# Side-chain edits at a nanobody interface with a DUF1571 protein

The site on this Burkholderiales DUF1571 domain-containing protein poses a mixed chemical problem. Charged side chains and exposed backbone lie beside aromatic rings, so a binder must cover nonpolar surface while replacing the hydrogen bonds that polar groups make with water. All structures and outcomes here are computed, and none is confirmed by experiment.

Target sequence: MNARRVLMLAALLAPALAPARAPAADTPRPELPPVAVDGESTAAREQKTVADLLQVLEVFEREKARYAPGAELRIRVLPRHDLADAPALELRHGTVREPITLDALGRFTVPPAWRALPAGAVVRSRLPGGRLAWAVDVRTPGLPEHSRRLGDLRLECRADLYGGALMRGVKPPAFYALRAASDICASRLVALGFFADEPVFAVQVSHAGRSAELSYRWMHGREVGQTSLLFGLVDWPFALRDRFVAMPPDKWADWPHDARIDLEPMTP

Starting nanobody, numbered sequentially rather than by an antibody scheme: EVQLVESGGGLVQAGGSLGLSCSASGLVDTIIEMGWYRQAPGKQREFVARISIGGITEYADTVKGRFTISRDNAKNTVYLQMNSLKPEDTAVYYCSSDTKDYLMYWGQGTLVTVSS

The predicted pose of the binder on its target:
Amino acid sequence: MNARRVLMLAALLAPALAPARAPAADTPRPELPPVAVDGESTAAREQKTVADLLQVLEVFEREKARYAPGAELRIRVLPRHDLADAPALELRHGTVREPITLDALGRFTVPPAWRALPAGAVVRSRLPGGRLAWAVDVRTPGLPEHSRRLGDLRLECRADLYGGALMRGVKPPAFYALRAASDICASRLVALGFFADEPVFAVQVSHAGRSAELSYRWMHGREVGQTSLLFGLVDWPFALRDRFVAMPPDKWADWPHDARIDLEPMTP
Amino acid sequence: EVQLVESGGGLVQAGGSLGLSCSASGLVDTIIEMGWYRQAPGKQREFVARISIGGITEYADTVKGRFTISRDNAKNTVYLQMNSLKPEDTAVYYCSSDTKDYLMYWGQGTLVTVSS
Repeated sequence: MNARRVLMLAALLAPALAPARAPAADTPRPELPPVAVDGESTAAREQKTVADLLQVLEVFEREKARYAPGAELRIRVLPRHDLADAPALELRHGTVREPITLDALGRFTVPPAWRALPAGAVVRSRLPGGRLAWAVDVRTPGLPEHSRRLGDLRLECRADLYGGALMRGVKPPAFYALRAASDICASRLVALGFFADEPVFAVQVSHAGRSAELSYRWMHGREVGQTSLLFGLVDWPFALRDRFVAMPPDKWADWPHDARIDLEPMTP
Repeated sequence: EVQLVESGGGLVQAGGSLGLSCSASGLVDTIIEMGWYRQAPGKQREFVARISIGGITEYADTVKGRFTISRDNAKNTVYLQMNSLKPEDTAVYYCSSDTKDYLMYWGQGTLVTVSS
């Protein structure tokens, strides 16, 4: 068993923090503005700037040929805690208010033409900040339902961590040091995590007649994904933990980008 | 690679008892946990019980108090003692192993039928 993954987990083993408060749920109290943590405003709506989304697109375009030459980029927006939170997004700049159409997976396209928009352009929800999770979604078209390509997942990781625009919170110095020293997304030290479209029952990884079934320990946030440095910085829809898969770095780091990840969904 | 072979399945009356065993071979030094899953016709496999190399056990809620998992480390064998059996326990029972290499291995399964 390789100790390199243990090192990454040990460097960031902050227990899931119990909320500093356990409010009496039945006691009415004055509504206080939420305390801004990591630079988020309590007055701000749930939104991302077009400039931030374009940083994701820039990394995708620059690195696509290496990782995922046939892939398409989308931004996926999901409820973070409460499944009733509807994204309901619009593009806003000046007096323009244009609805953004989400597909069945909660995704929208970042058009290159948005580079011409004013610097203050945003994609905004009616929800308060912190209610939605925003993720990079990279997929090669034409794969079977419930299948992903490993290179696509690697490019998601790259656009997320090296673009930085969708990441949460203050990045610790250890993150910048790791990023400077290595390719985090191909590292033998860091598990590659992603969310399936449906609750996942089992994961098979295959390439060129070679296949293997992933241990249950790497799904649903059981033993690994919740304790790494990257896990706390990636914008996770925690309400959807049963869709989470982590790819162990020691097992899959040497696998080609064309490796296929087949997800068996849980049946009703 | 780990190979798993189950034995002990069969027909038993409701309220009865049955013991299963599973023997591991191959790269047994990589095993960190062994367990049992079951699959009724038309359903996905479901977790039943597991035991780590250090003896820590875990059970599905549907079998707690009725089933007991144990392990003989010297023989690389895991056992499932099933008591107070119900017709709902009818399934093919699969032995599983989890390894240091982050992979799951499965046996071929043994049928347990509980008649009312």

The starting design is the current lead until a mutant outranks it. Its CDR3 loop pairs backbone to backbone with target E213 and S215, while CDR1, CDR2 and the framework add contacts around it.

## 1. Mutant K100->W, M104->Y

In CDR3, K100 has no stable contact, whereas M104 pairs with the target E213 backbone and lies against E213, S215 and Y216. With both made aromatic, the mutant ranks far worse. No reliable binding arrangement emerges. A ring at 104 may crowd the target, but neither edit is isolated.

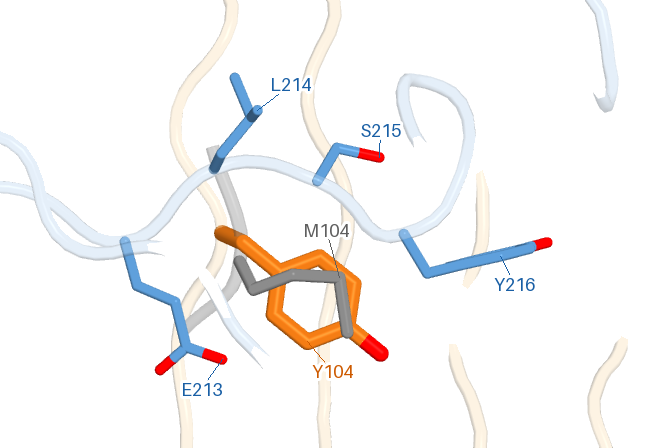
M104->Y overlaid on the lead's pose near target E213 to Y216, with the old side chain gray, the new one orange and target residues blue. Each close-up shows one of several predicted models, with close polar atoms joined by dashes; the discussion ignores those that don't recur across predictions.

## 2. Mutant K100->E, D101->N, M104->L

The same binder positions change along with D101, which only grazes target K251. Predicted affinity falls sharply. The nanobody's placement is uncertain, leaving open whether altered loop charge or leucine's shape is responsible.

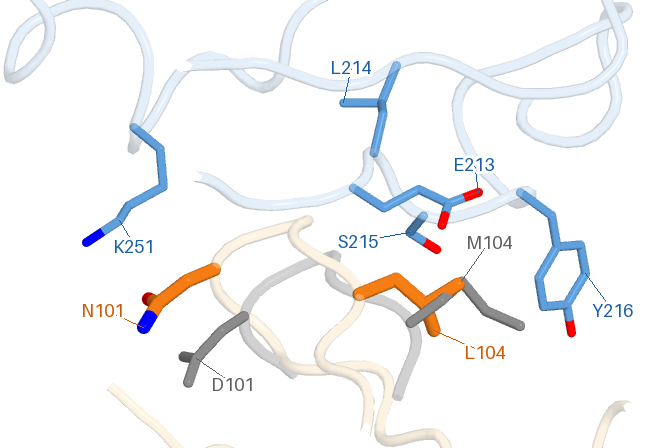
M104->L and D101->N with target E213 to Y216 and K251.

## 3. Mutant D98->N, D101->E

Binder D98 in CDR3 hydrogen-bonds to target S215 and forms a salt bridge with R217; D101 is peripheral. The mutant is far inferior by the score. No dependable complex is predicted, plausibly because neutral asparagine cannot balance the arginine's charge.

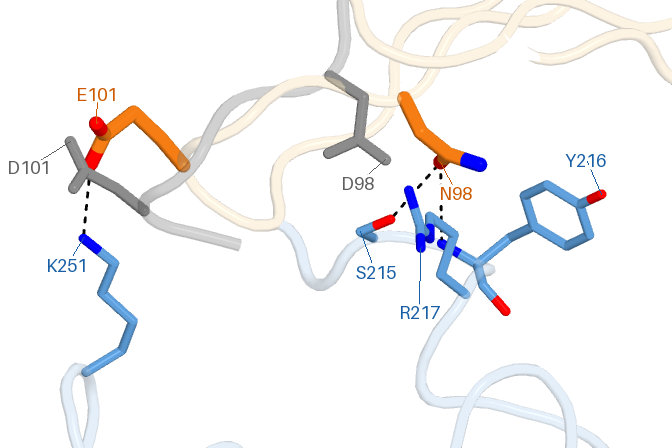
D98->N and D101->E beside target S215 to R217 and K251.

## 4. Mutant V28->T, D98->E, D101->N

Here D98, the partner of target S215 and R217, lengthens by one carbon, D101 is neutralized, and CDR1's V28, without lasting contacts, becomes polar. These edits are predicted to weaken binding greatly. The new contacts are unresolved. An acid at 98 is not enough in this combination, so its reach may matter too.

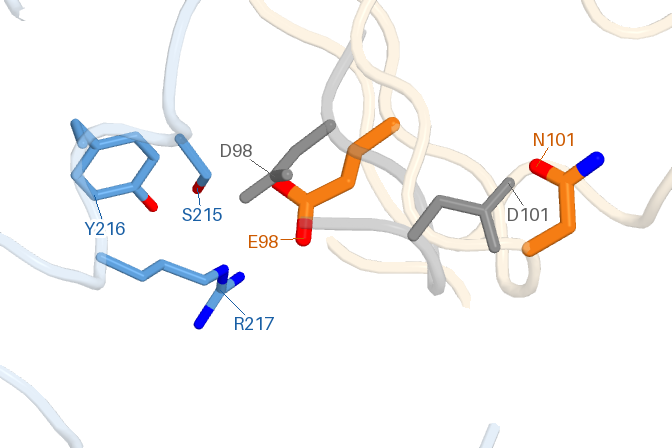
D98->E and D101->N overlaid on the lead's pose near target S215 to R217.

## 5. Mutant D29->S, I53->T, K100->V

None of these binder residues, one from each CDR, touches the target consistently. The mutant ranks far worse and has no well-defined pose. Direct contacts do not explain the loss.

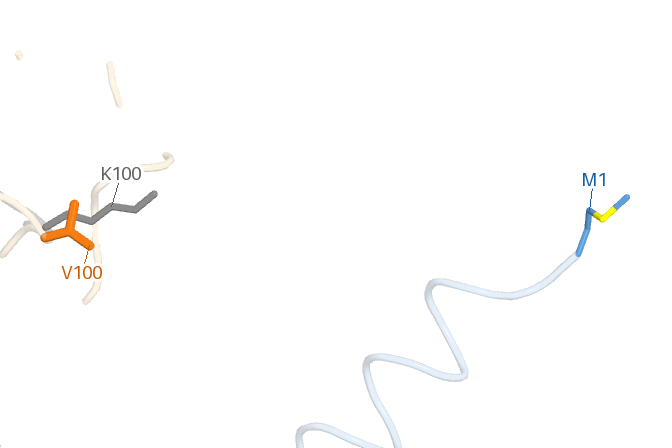
K100->V with target M1.

## 6. Mutant D98->L, D101->S

Two binder acids are removed, one bonded to target S215 and R217, the other brushing K251. A large fall in predicted affinity follows. The docking is unreliable; leucine resembles aspartate in shape but cannot supply its polar bonds, a likely cost.

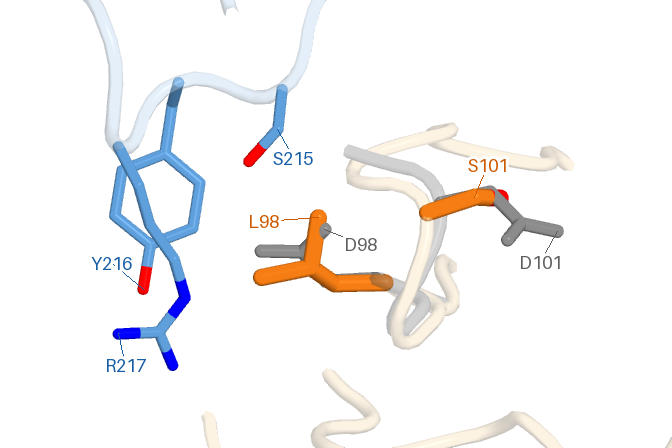
D98->L and D101->S superimposed on the lead's pose beside target S215 to R217.

## 7. Mutant R50->S, M104->A

Binder R50 in CDR2 hydrogen-bonds to target Y216 and rests against it, while M104 lies along E213, S215 and Y216. Shortening both is predicted to weaken binding severely. No clear interface remains, perhaps because the small replacements leave this stretch uncovered.

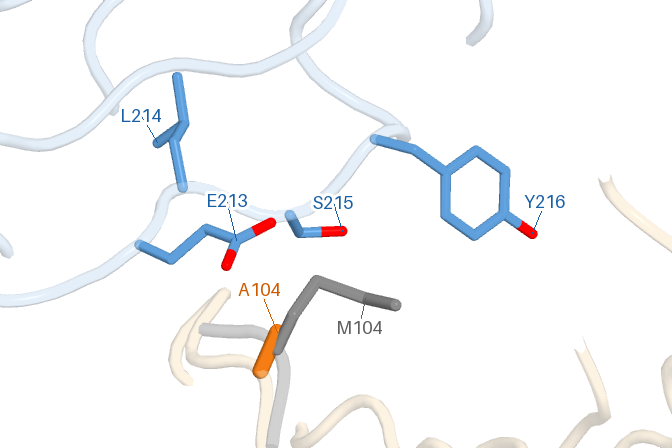
M104->A overlaid on the lead's pose near target E213 to Y216.

## 8. Mutant I32->P, Y102->R

Binder I32 in CDR1 leans on target R217. Binder Y102 pairs with the target S215 backbone and touches W218 and P248. By the score, the mutant is much inferior. Its placement is doubtful: proline may distort CDR1, or arginine may be repelled by target K251.

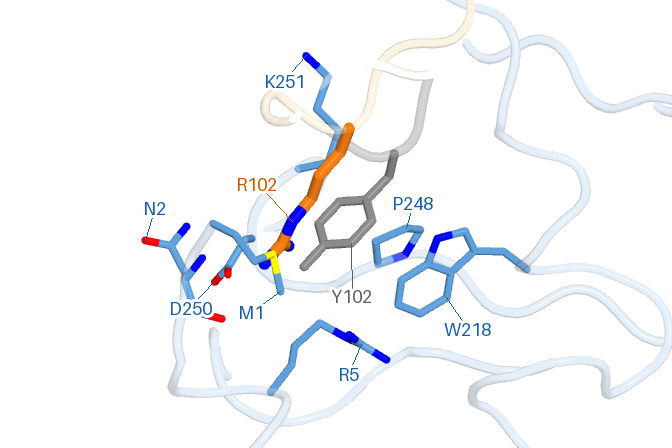
Y102->R overlaid on the lead's pose, with target residues including W218, P248, D250 and K251.

## 9. Mutant E33->L, D98->G

Binder E33 in CDR1 and D98 both form salt bridges with target R217, and hydrogen-bond to Y216 and S215 respectively. Predicted affinity falls steeply. The complex is poorly defined, consistent with R217 losing both acidic partners.

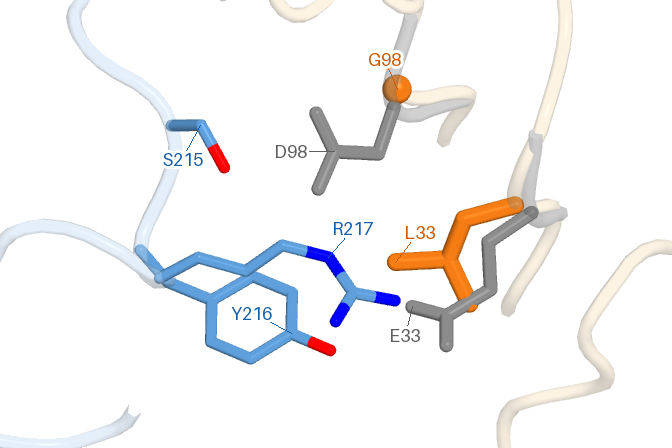
E33->L and D98->G superimposed on the lead's pose near target S215 to R217.

## 10. Mutant R50->Y, Y102->F

Binder R50, a partner of target Y216, becomes aromatic, and Y102, against target W218 and P248, loses its hydroxyl. The pair ranks far worse, with no trustworthy pose. Since phenylalanine preserves the ring, losing the arginine seems the likelier cause.

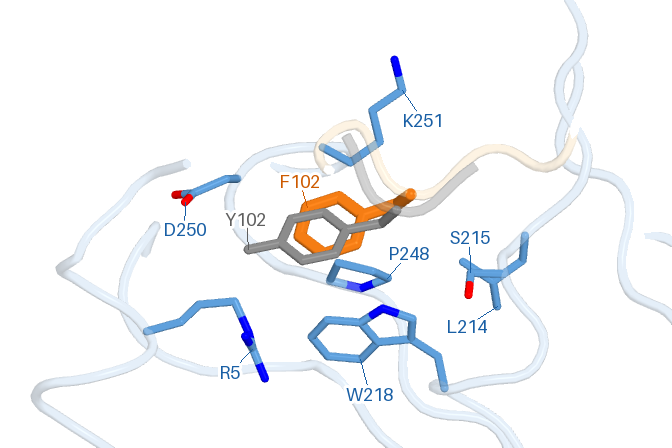
Y102->F overlaid on the lead's pose, with target residues including S215, W218 and P248.

## 11. Mutant E33->Q, M104->Y

Binder E33, bonded to target Y216 and R217, loses its charge, while M104, along target E213, S215 and Y216, gains a ring. Binding is predicted to weaken markedly. New contacts cannot be assigned. A lost salt bridge or, as in mutant 1, tyrosine's bulk could be responsible.

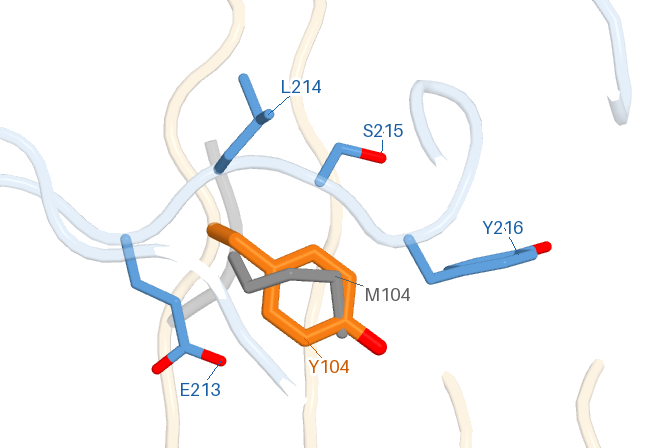
M104->Y superimposed on the lead's pose beside target E213 to Y216.

## 12. Mutant I53->T, Y102->G, L103->W

Binder I53 has no persistent contact, Y102 touches target W218 and P248, and L103 sits against target A212, K251 and W252. The mutant ranks better and becomes the current lead, carrying all three edits forward.

Binder W103 retains leucine's contacts and adds target V205, E213 and L214. G102 gives up the ring contacts but keeps the backbone bond to target S215, and T53 remains unengaged. The larger indole probably fills this partly nonpolar patch more fully, perhaps helped by glycine's flexibility, though their contributions are not separated.

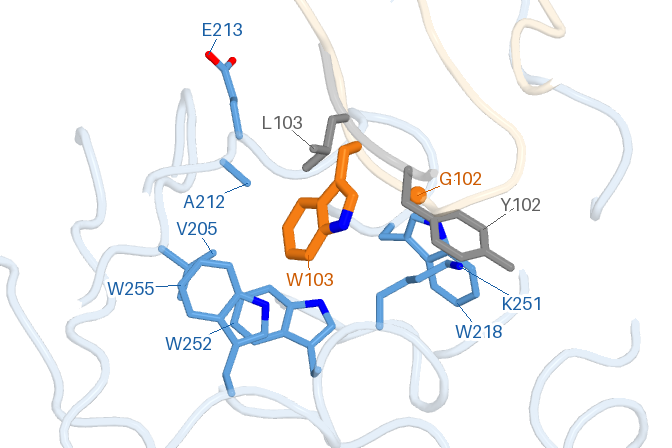
L103->W and Y102->G among target V205, A212, E213, W218, K251, W252 and W255.

## 13. Mutant R50->L, D101->P

In the current lead, R50 still engages target Y216, and D101 now rests against target K251. The mutant is far inferior by the score and lacks a reliable pose. Leucine cannot replace arginine's hydrogen bond, and proline may strain CDR3.

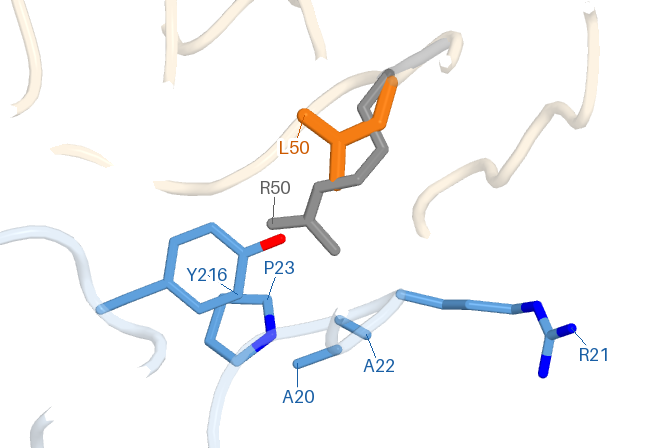
R50->L overlaid on the lead's pose near target Y216 and A20 to P23.

## 14. Mutant D101->W, M104->I

Binder D101 touches target K251, while M104 pairs with the target E213 backbone and contacts S215 and Y216. Predicted affinity rises, and both edits enter the current lead.

Binder W101 lies against target D250 and K251, and its backbone hydrogen-bonds to W252. I104 keeps the backbone pairing and touches target E213 and S215, but not Y216. Meanwhile, binder W103 loses its contacts with target V205, E213 and L214. The gain may reflect broader packing at 101 or isoleucine's preference for an extended backbone, which is stronger than leucine's.

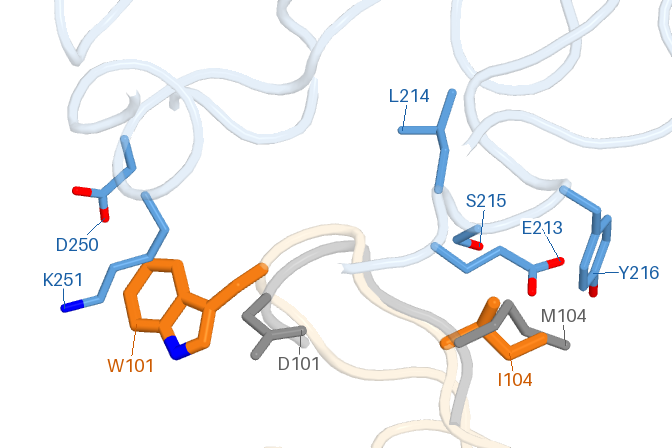
M104->I and D101->W with target E213 to Y216, D250 and K251.

## The best design and what the predictions favor

Mutant 14 is best overall and ranks far better than the start. It carries I53->T, D101->W, Y102->G, L103->W and M104->I.

Final sequence: EVQLVESGGGLVQAGGSLGLSCSASGLVDTIIEMGWYRQAPGKQREFVARISTGGITEYADTVKGRFTISRDNAKNTVYLQMNSLKPEDTAVYYCSSDTKWGWIYWGQGTLVTVSS

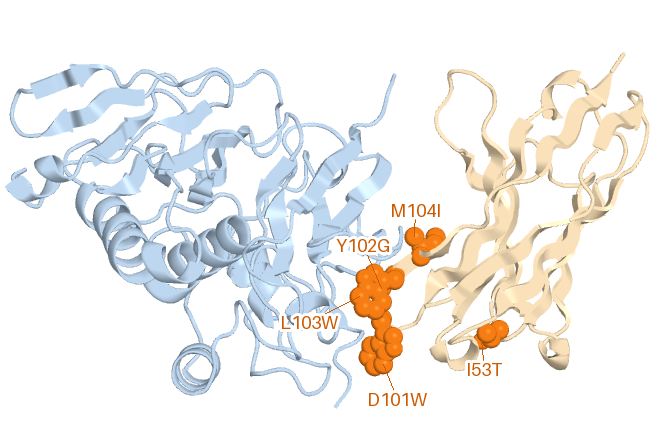
The final complex, with the target pale blue, the binder pale orange and side chains changed from the start as orange spheres.

The predictions favor keeping the binder's network around target S215 to R217: acidic E33 and D98 and nonpolar I32 against R217, and R50 against Y216. The framework also contributes, although it is untested by edits. Its Q44 meets target F201 and the C-terminus, while R45 and W106 engage target E213 in the final model.

In CDR3, the predictions favor backbone pairing at 102 and 104, supplied by glycine and isoleucine, together with tryptophans at 101 and 103 near target K251 and W252. They disfavor every tested combination that replaces binder I32, E33, R50, D98 or K100, although K100 has no steady contact to explain this, or that puts tyrosine, leucine or alanine at 104. Because the edits always come in groups, these preferences apply most firmly to the combinations: an intact polar network with aromatic packing beside it.